A nanobody series against a Klebsiella OmpR/PhoB-type domain-containing protein

The nanobody covers a patch of strands and loops on an OmpR/PhoB-type domain-containing protein from Klebsiella, where hydrophobic side chains lie among polar and acidic ones. All structures and binding effects described here are computed, not measured.

Target sequence: MLEEESVCHSEPTLYTIEGNIHFCPNENTLRNVIDGRTVTLLSTASECFKILIENQGRVISRDEMKELVWGKRGVIVSSNTFYQNMLNLRRGLKKVGAGKRLISTHYGKGVTIDNGLDITPIVTSVSNCSNL

Starting nanobody: QVQLQESGGGLVQAGGSLRLSCAASGSTSGIKIMGWYRQAPGKEREFVAAITSSGRIFYRDSVKGRFTISRDNAKNTVYLQMNSLKPEDTAVYYCAAFLIIRGRFYEYWGQGTQVTVSS

In silico complex, binder last:
Amino acid sequence: MLEEESVCHSEPTLYTIEGNIHFCPNENTLRNVIDGRTVTLLSTASECFKILIENQGRVISRDEMKELVWGKRGVIVSSNTFYQNMLNLRRGLKKVGAGKRLISTHYGKGVTIDNGLDITPIVTSVSNCSNL
Amino acid sequence: QVQLQESGGGLVQAGGSLRLSCAASGSTSGIKIMGWYRQAPGKEREFVAAITSSGRIFYRDSVKGRFTISRDNAKNTVYLQMNSLKPEDTAVYYCAAFLIIRGRFYEYWGQGTQVTVSS
């Protein structure tokens, strides 16, 4: 068994964005670790953000996002629901002091997170990795 | 591991200036944020100023315009220039560094340096 190199295949507990913003998908929260500012996102806006992070640099269309977040639950939503979730996400990011334009809109194509952003997954000590 | 060494604290009259320094040594390549926090007796530690590895700068509102954080990347050192000091700035000032190494988040803190502003 590898003590410091234990292989853990669990989902990340949080993502760090540019070093100072902690996004916790399980709690739907953004936290600025520098000054402690915290917001809670709509759960579906949080899911949108996780999808964007996991597909950093790839443009995700409105219809694809609607399917990934709502369609997988059997829920059909309007485009307005998508845009309200993007607005909730952008407002939350601004409130915790994230830089401008983390999420770019590509008119007629969708949304993306810029490849140049430093986004690093963190697996905390609460991971359920046991001896392999 | 990272060691942080603060310097530059002292006693100063209200309206005066001090410059704090914090040098980081050890395994410093993963540092994402360096900054300054302060704690007055009987109070919680509070944020003062920070600079990220990408150069973004943050200040507590009450020090904005009076304090300036800067960084010397070659020395892994941050500075806090404190101007127009007020008695309420009296505290122990701590340097902090926040790191990501192998997908894990670490915080390191210095021992603190006393800043006392007399009226």

Numbering is sequential along each chain and follows no antibody scheme. At the start, binder residues I33, F47, A50 and F58 gather around target I34, whose backbone forms a hydrogen bond with binder Y37. Binder K32 makes a salt bridge with target D118. Each round alters the template, meaning the best nanobody so far.

Round 1 makes the substitution F98→P in CDR3 and ranks far worse than the start. The phenylalanine rests against target V33, whereas the variant cannot be placed reliably on the target. Proline removes the aromatic ring and restricts the backbone, and either effect could unsettle the base of the loop.

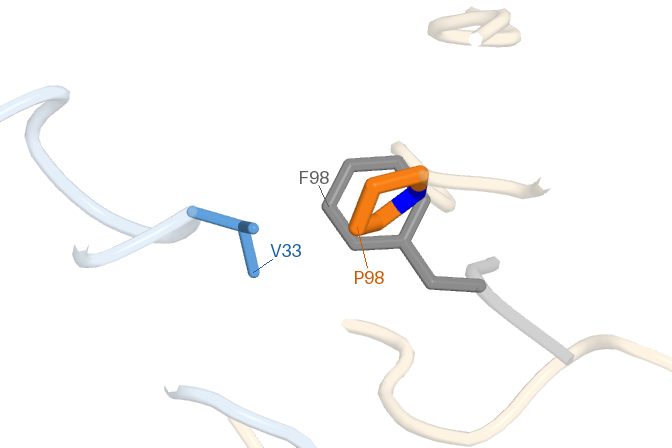
F98→P beside target V33, with the old side chain in gray, the new one in orange and the target in blue. Throughout, dashed lines are the polar contacts of just the one model drawn; the text goes by what most predictions agree on, which may be fewer bonds.

Round 2 combines R56→H in CDR2 with F98→V, giving a much poorer predicted binder. In the template, R56 donates a hydrogen bond to the backbone of target G97, and F98 meets target V33. The shorter replacements may reach neither partner, but no dependable complex emerges, and their effects cannot be separated.

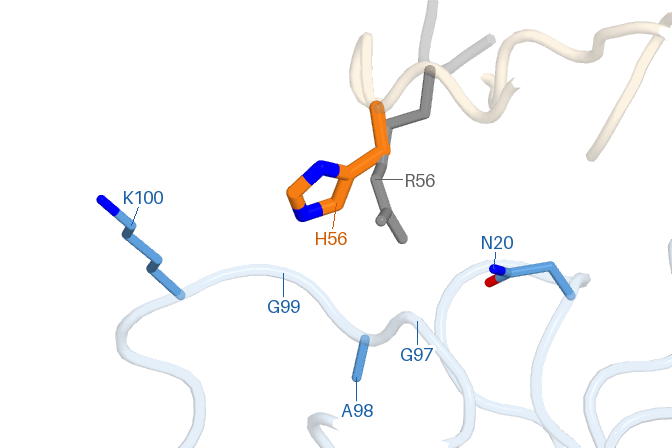
R56→H with target N20, G97, A98 and G99.

In round 3, S54→Y in CDR2 is predicted to be helpful. Serine only grazes target E18, while tyrosine lies against target E18 and D118 and hydrogen-bonds to the latter. Its ring probably fills space that serine leaves open, presenting an uncharged donor to an acidic surface. This variant becomes the template.

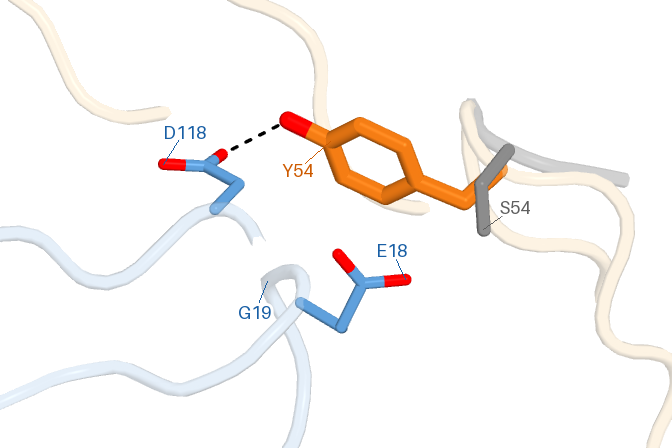
S54→Y with target E18, G19 and D118.

Round 4 pairs Y54→E with R56→F and ranks far worse. The modelled binding arrangement is uncertain, so the reasons are inferred. Glutamate would bring negative charge toward target E18 and D118, and the phenylalanine side chain cannot replace arginine's hydrogen bond to target G97.

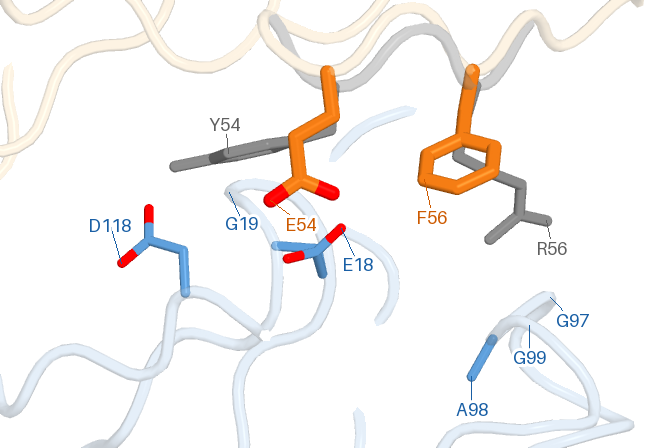
Y54→E and R56→F laid onto the template's pose, with target E18, G97 and D118.

Round 5 introduces F58→G in CDR2 and I100→A in CDR3, together predicted to be very harmful. In the template, F58 contacts target N20 and I34, and I100 contacts target T16 and I122. The variant finds no convincing placement, plausibly because it loses hydrophobic bulk at separate parts of the interface, although either substitution could dominate.

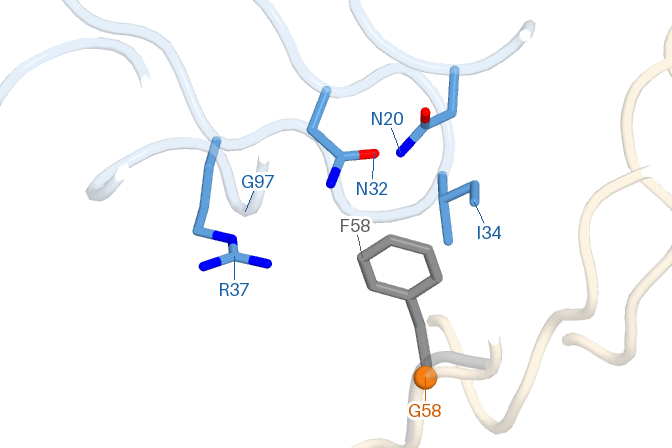
F58→G laid onto the template's pose, with target N20, N32 and I34.

With G103→R in CDR3, round 6 yields a better predicted binder. Glycine forms a main-chain hydrogen bond with the backbone of target V123. Arginine keeps that bond, leans on target P121 and hydrogen-bonds to its backbone, which likely secures the loop along this strand. R103 joins Y54 in the template.

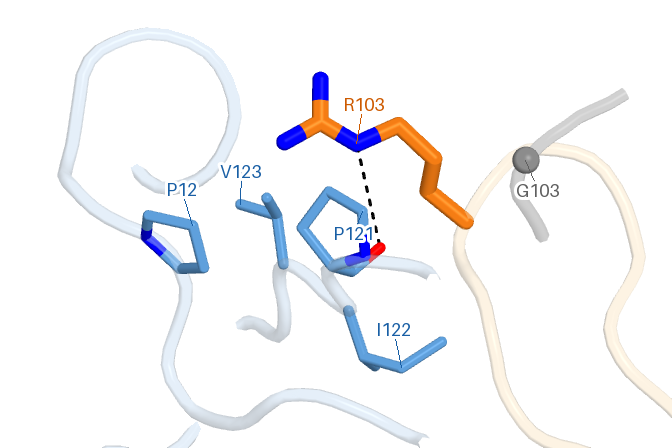
G103→R with target P121, I122 and V123.

Round 7, F58→K, is expected to give a much weaker binder. The ring that covers target N20 and I34 is gone, and the lysine variant has no trustworthy docked structure. A flexible, charged side chain is probably a poor fit for the hydrophobic cluster around target I34.

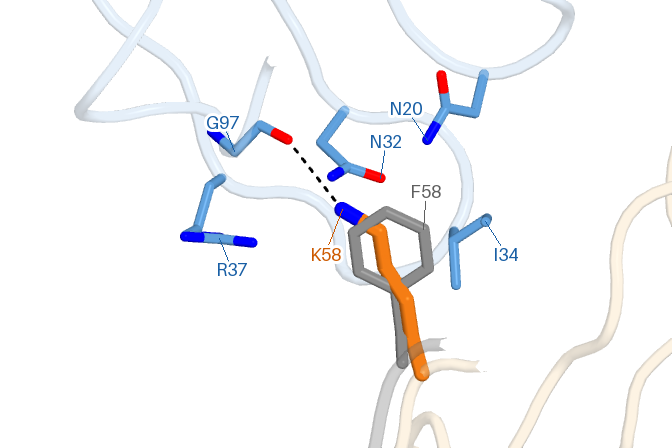
F58→K with target N20, I34 and R37.

In round 8, R103→L ranks worse than the template. Leucine still touches target P121 and preserves the main-chain bond to target V123, but the hydrogen bond to the P121 backbone disappears. That polar link appears to be worth more than the contact gained between binder I100 and target T120.

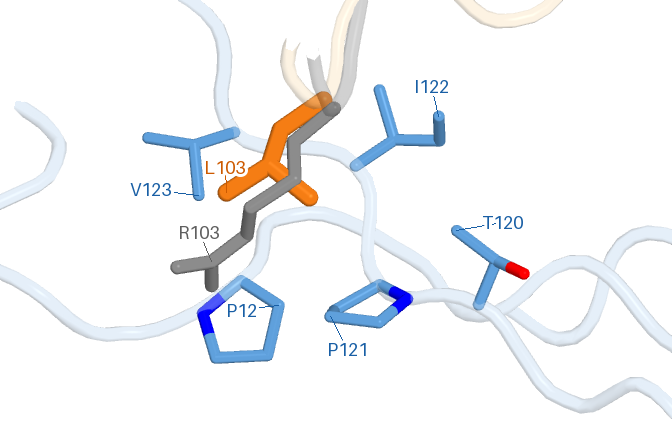
R103→L with target T120, P121 and V123.

Round 9 brings together Y54→D and F98→Y, and the pair is predicted to be harmful. Aspartate gives up tyrosine's contacts and puts a negative charge near target E18, while Y98 only brushes target V33. Binder R56 shifts from target G97 to E18, and R103 loses its hydrogen bond to target P121. Charge repulsion is a plausible contributor, though neither substitution is tested alone.

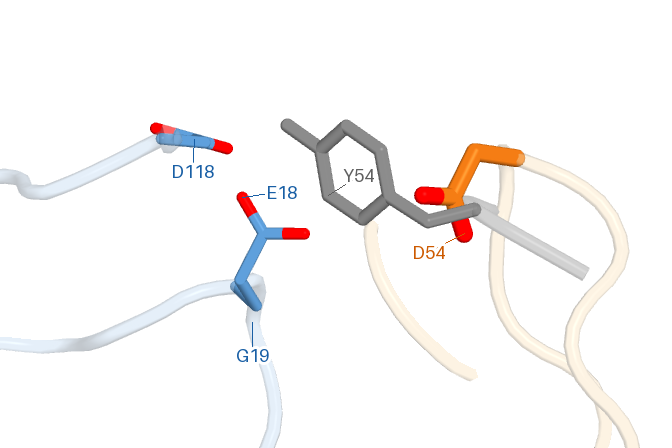
Y54→D with target E18, G19 and D118.

The substitution in round 10, R103→H, is predicted to be harmless, ranking about level with the template. Histidine reproduces arginine's packing against target P121 and the hydrogen bonds to the P121 and V123 backbones. Set beside leucine, this suggests that side-chain hydrogen bonding matters more here than arginine's length. The template keeps R103.

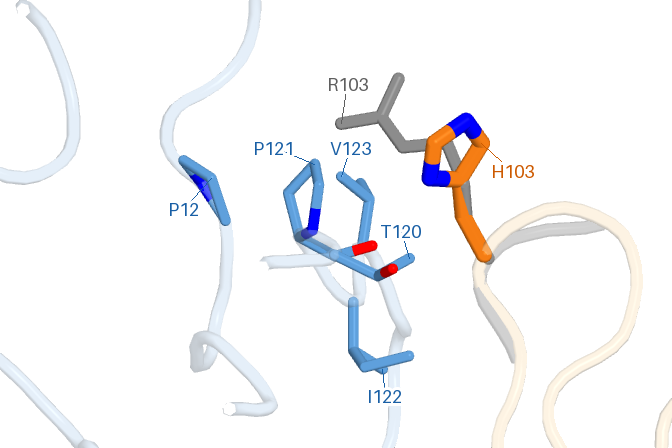
R103→H with target P121, I122 and V123.

Round 11 changes CDR3 through F105→T and E107→W, and the variant ranks better. Position 105 trades contact with target H22 for contact with target I122. Tryptophan settles on target V33, whereas the glutamate had no consistent partner. Binder F98 moves from V33 to H22, and binder I33 loses touch with target G19. The gain may come from this redistribution, which leaves both H22 and V33 covered by aromatic rings. Neither substitution can be credited alone, and both are carried forward.

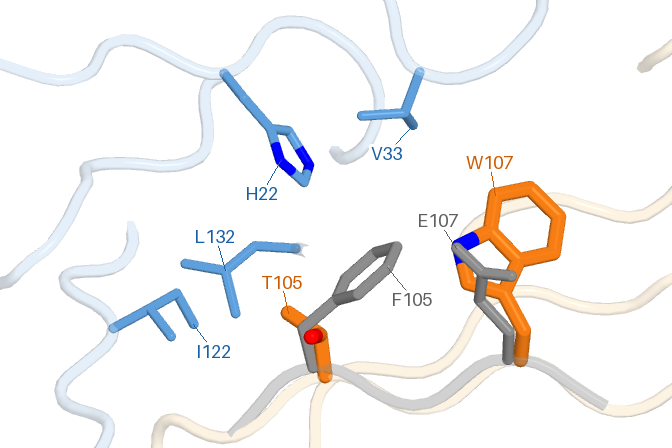
F105→T and E107→W with target H22, V33 and I122.

In round 12, I100→L and R104→S in CDR3 produce a poorer predicted binder. Leucine keeps the contact with target T16 and adds T120 and I122, while serine, like the arginine before it, hardly engages the target. However, binder R103 no longer rests on target P121, nor T105 on target I122. The pair may gain local contact at the expense of the loop's overall fit.

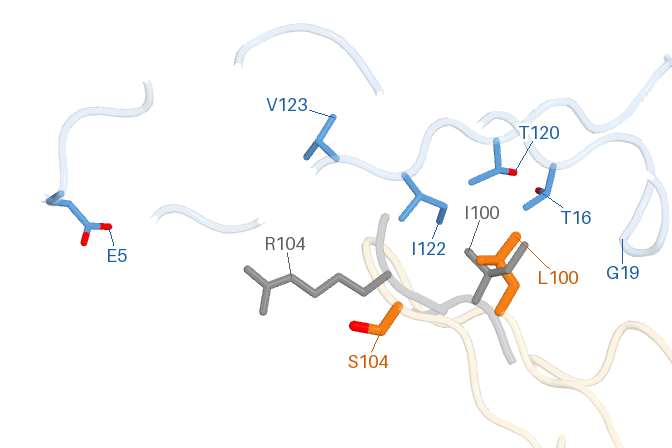
I100→L and R104→S with target T16, T120, I122 and V123.

Round 13 tests Y54→G, which is expected to weaken binding. Glycine makes no lasting contact, so the packing against target E18 and D118 and the hydrogen bond to D118 are lost. As in the comparison with serine, a small residue seems unable to span the gap.

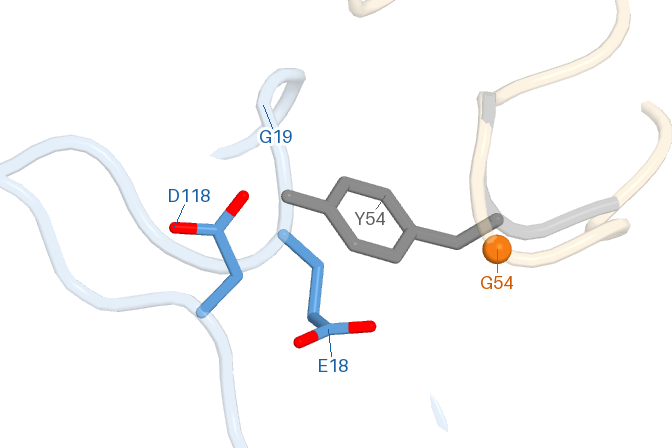
Y54→G with target E18, G19 and D118.

In round 14, R104→L leaves the ranking essentially unchanged. Both side chains merely skim target I122 and V123, which may explain why exchanging a charged residue for a hydrophobic one matters so little. The template retains R104.

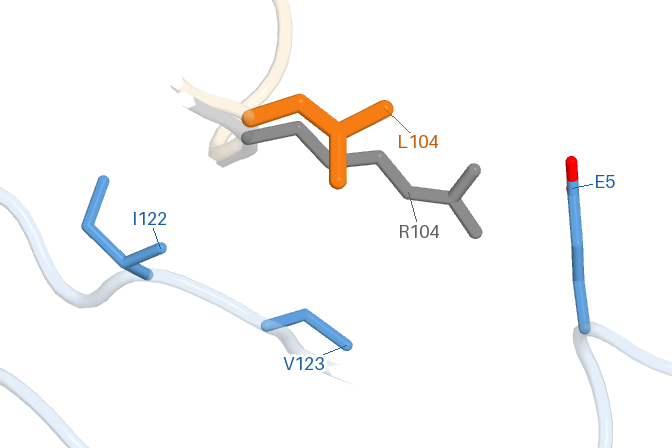
R104→L with target E5, I122 and V123.

Round 15 makes Y54→E on its own and ranks far worse. Glutamate still lies against target E18, but it loses tyrosine's hydrogen bond and places a carboxylate near both E18 and D118. Binder R56 leaves target G97 to bond with target N20 and the E18 backbone. Since glycine costs less at this position, repulsion probably adds to the loss of the ring.

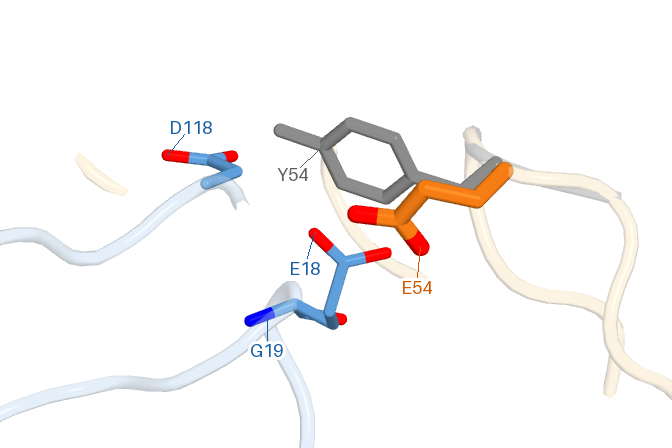
Y54→E with target E18, G19 and D118.

The best design overall is the round 11 variant, which carries S54→Y, G103→R, F105→T and E107→W. It ranks far better than the start, and its interface is predicted with confidence.

Final nanobody: QVQLQESGGGLVQAGGSLRLSCAASGSTSGIKIMGWYRQAPGKEREFVAAITSYGRIFYRDSVKGRFTISRDNAKNTVYLQMNSLKPEDTAVYYCAAFLIIRRRTYWYWGQGTQVTVSS

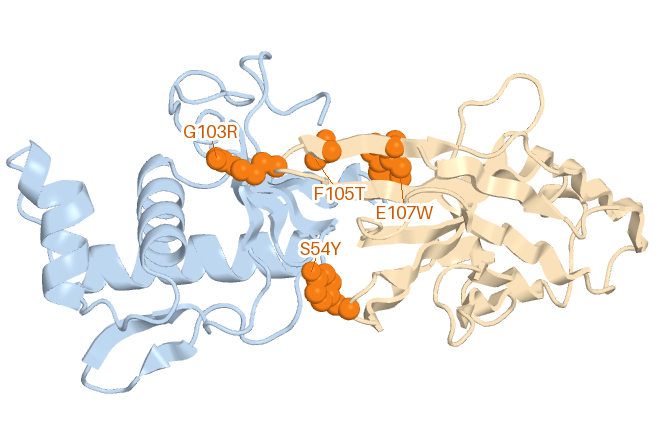
The whole final complex, with the target in pale blue, the binder in pale orange and side chains that differ from the start as orange spheres.

The predictions favor a binder that surrounds target I34 with hydrophobic residues, here I33, F47, A50 and an aromatic F58. The polar links from binder K32, Y37 and R56 to target D118, I34 and G97 persist in the best design, though none is probed alone. Facing target E18 and D118, position 54 does best with a large, neutral hydrogen-bond donor such as tyrosine. In CDR3, arginine or histidine at 103 bonds to the target P121 backbone, and the favored combination sets F98, I100, T105 and W107 against target H22, T16, I122 and V33, respectively. Position 104 accepts arginine or leucine. The predictions argue against acidic or very small residues at 54, lysine at 58, proline at 98 and a side chain unable to hydrogen-bond at 103.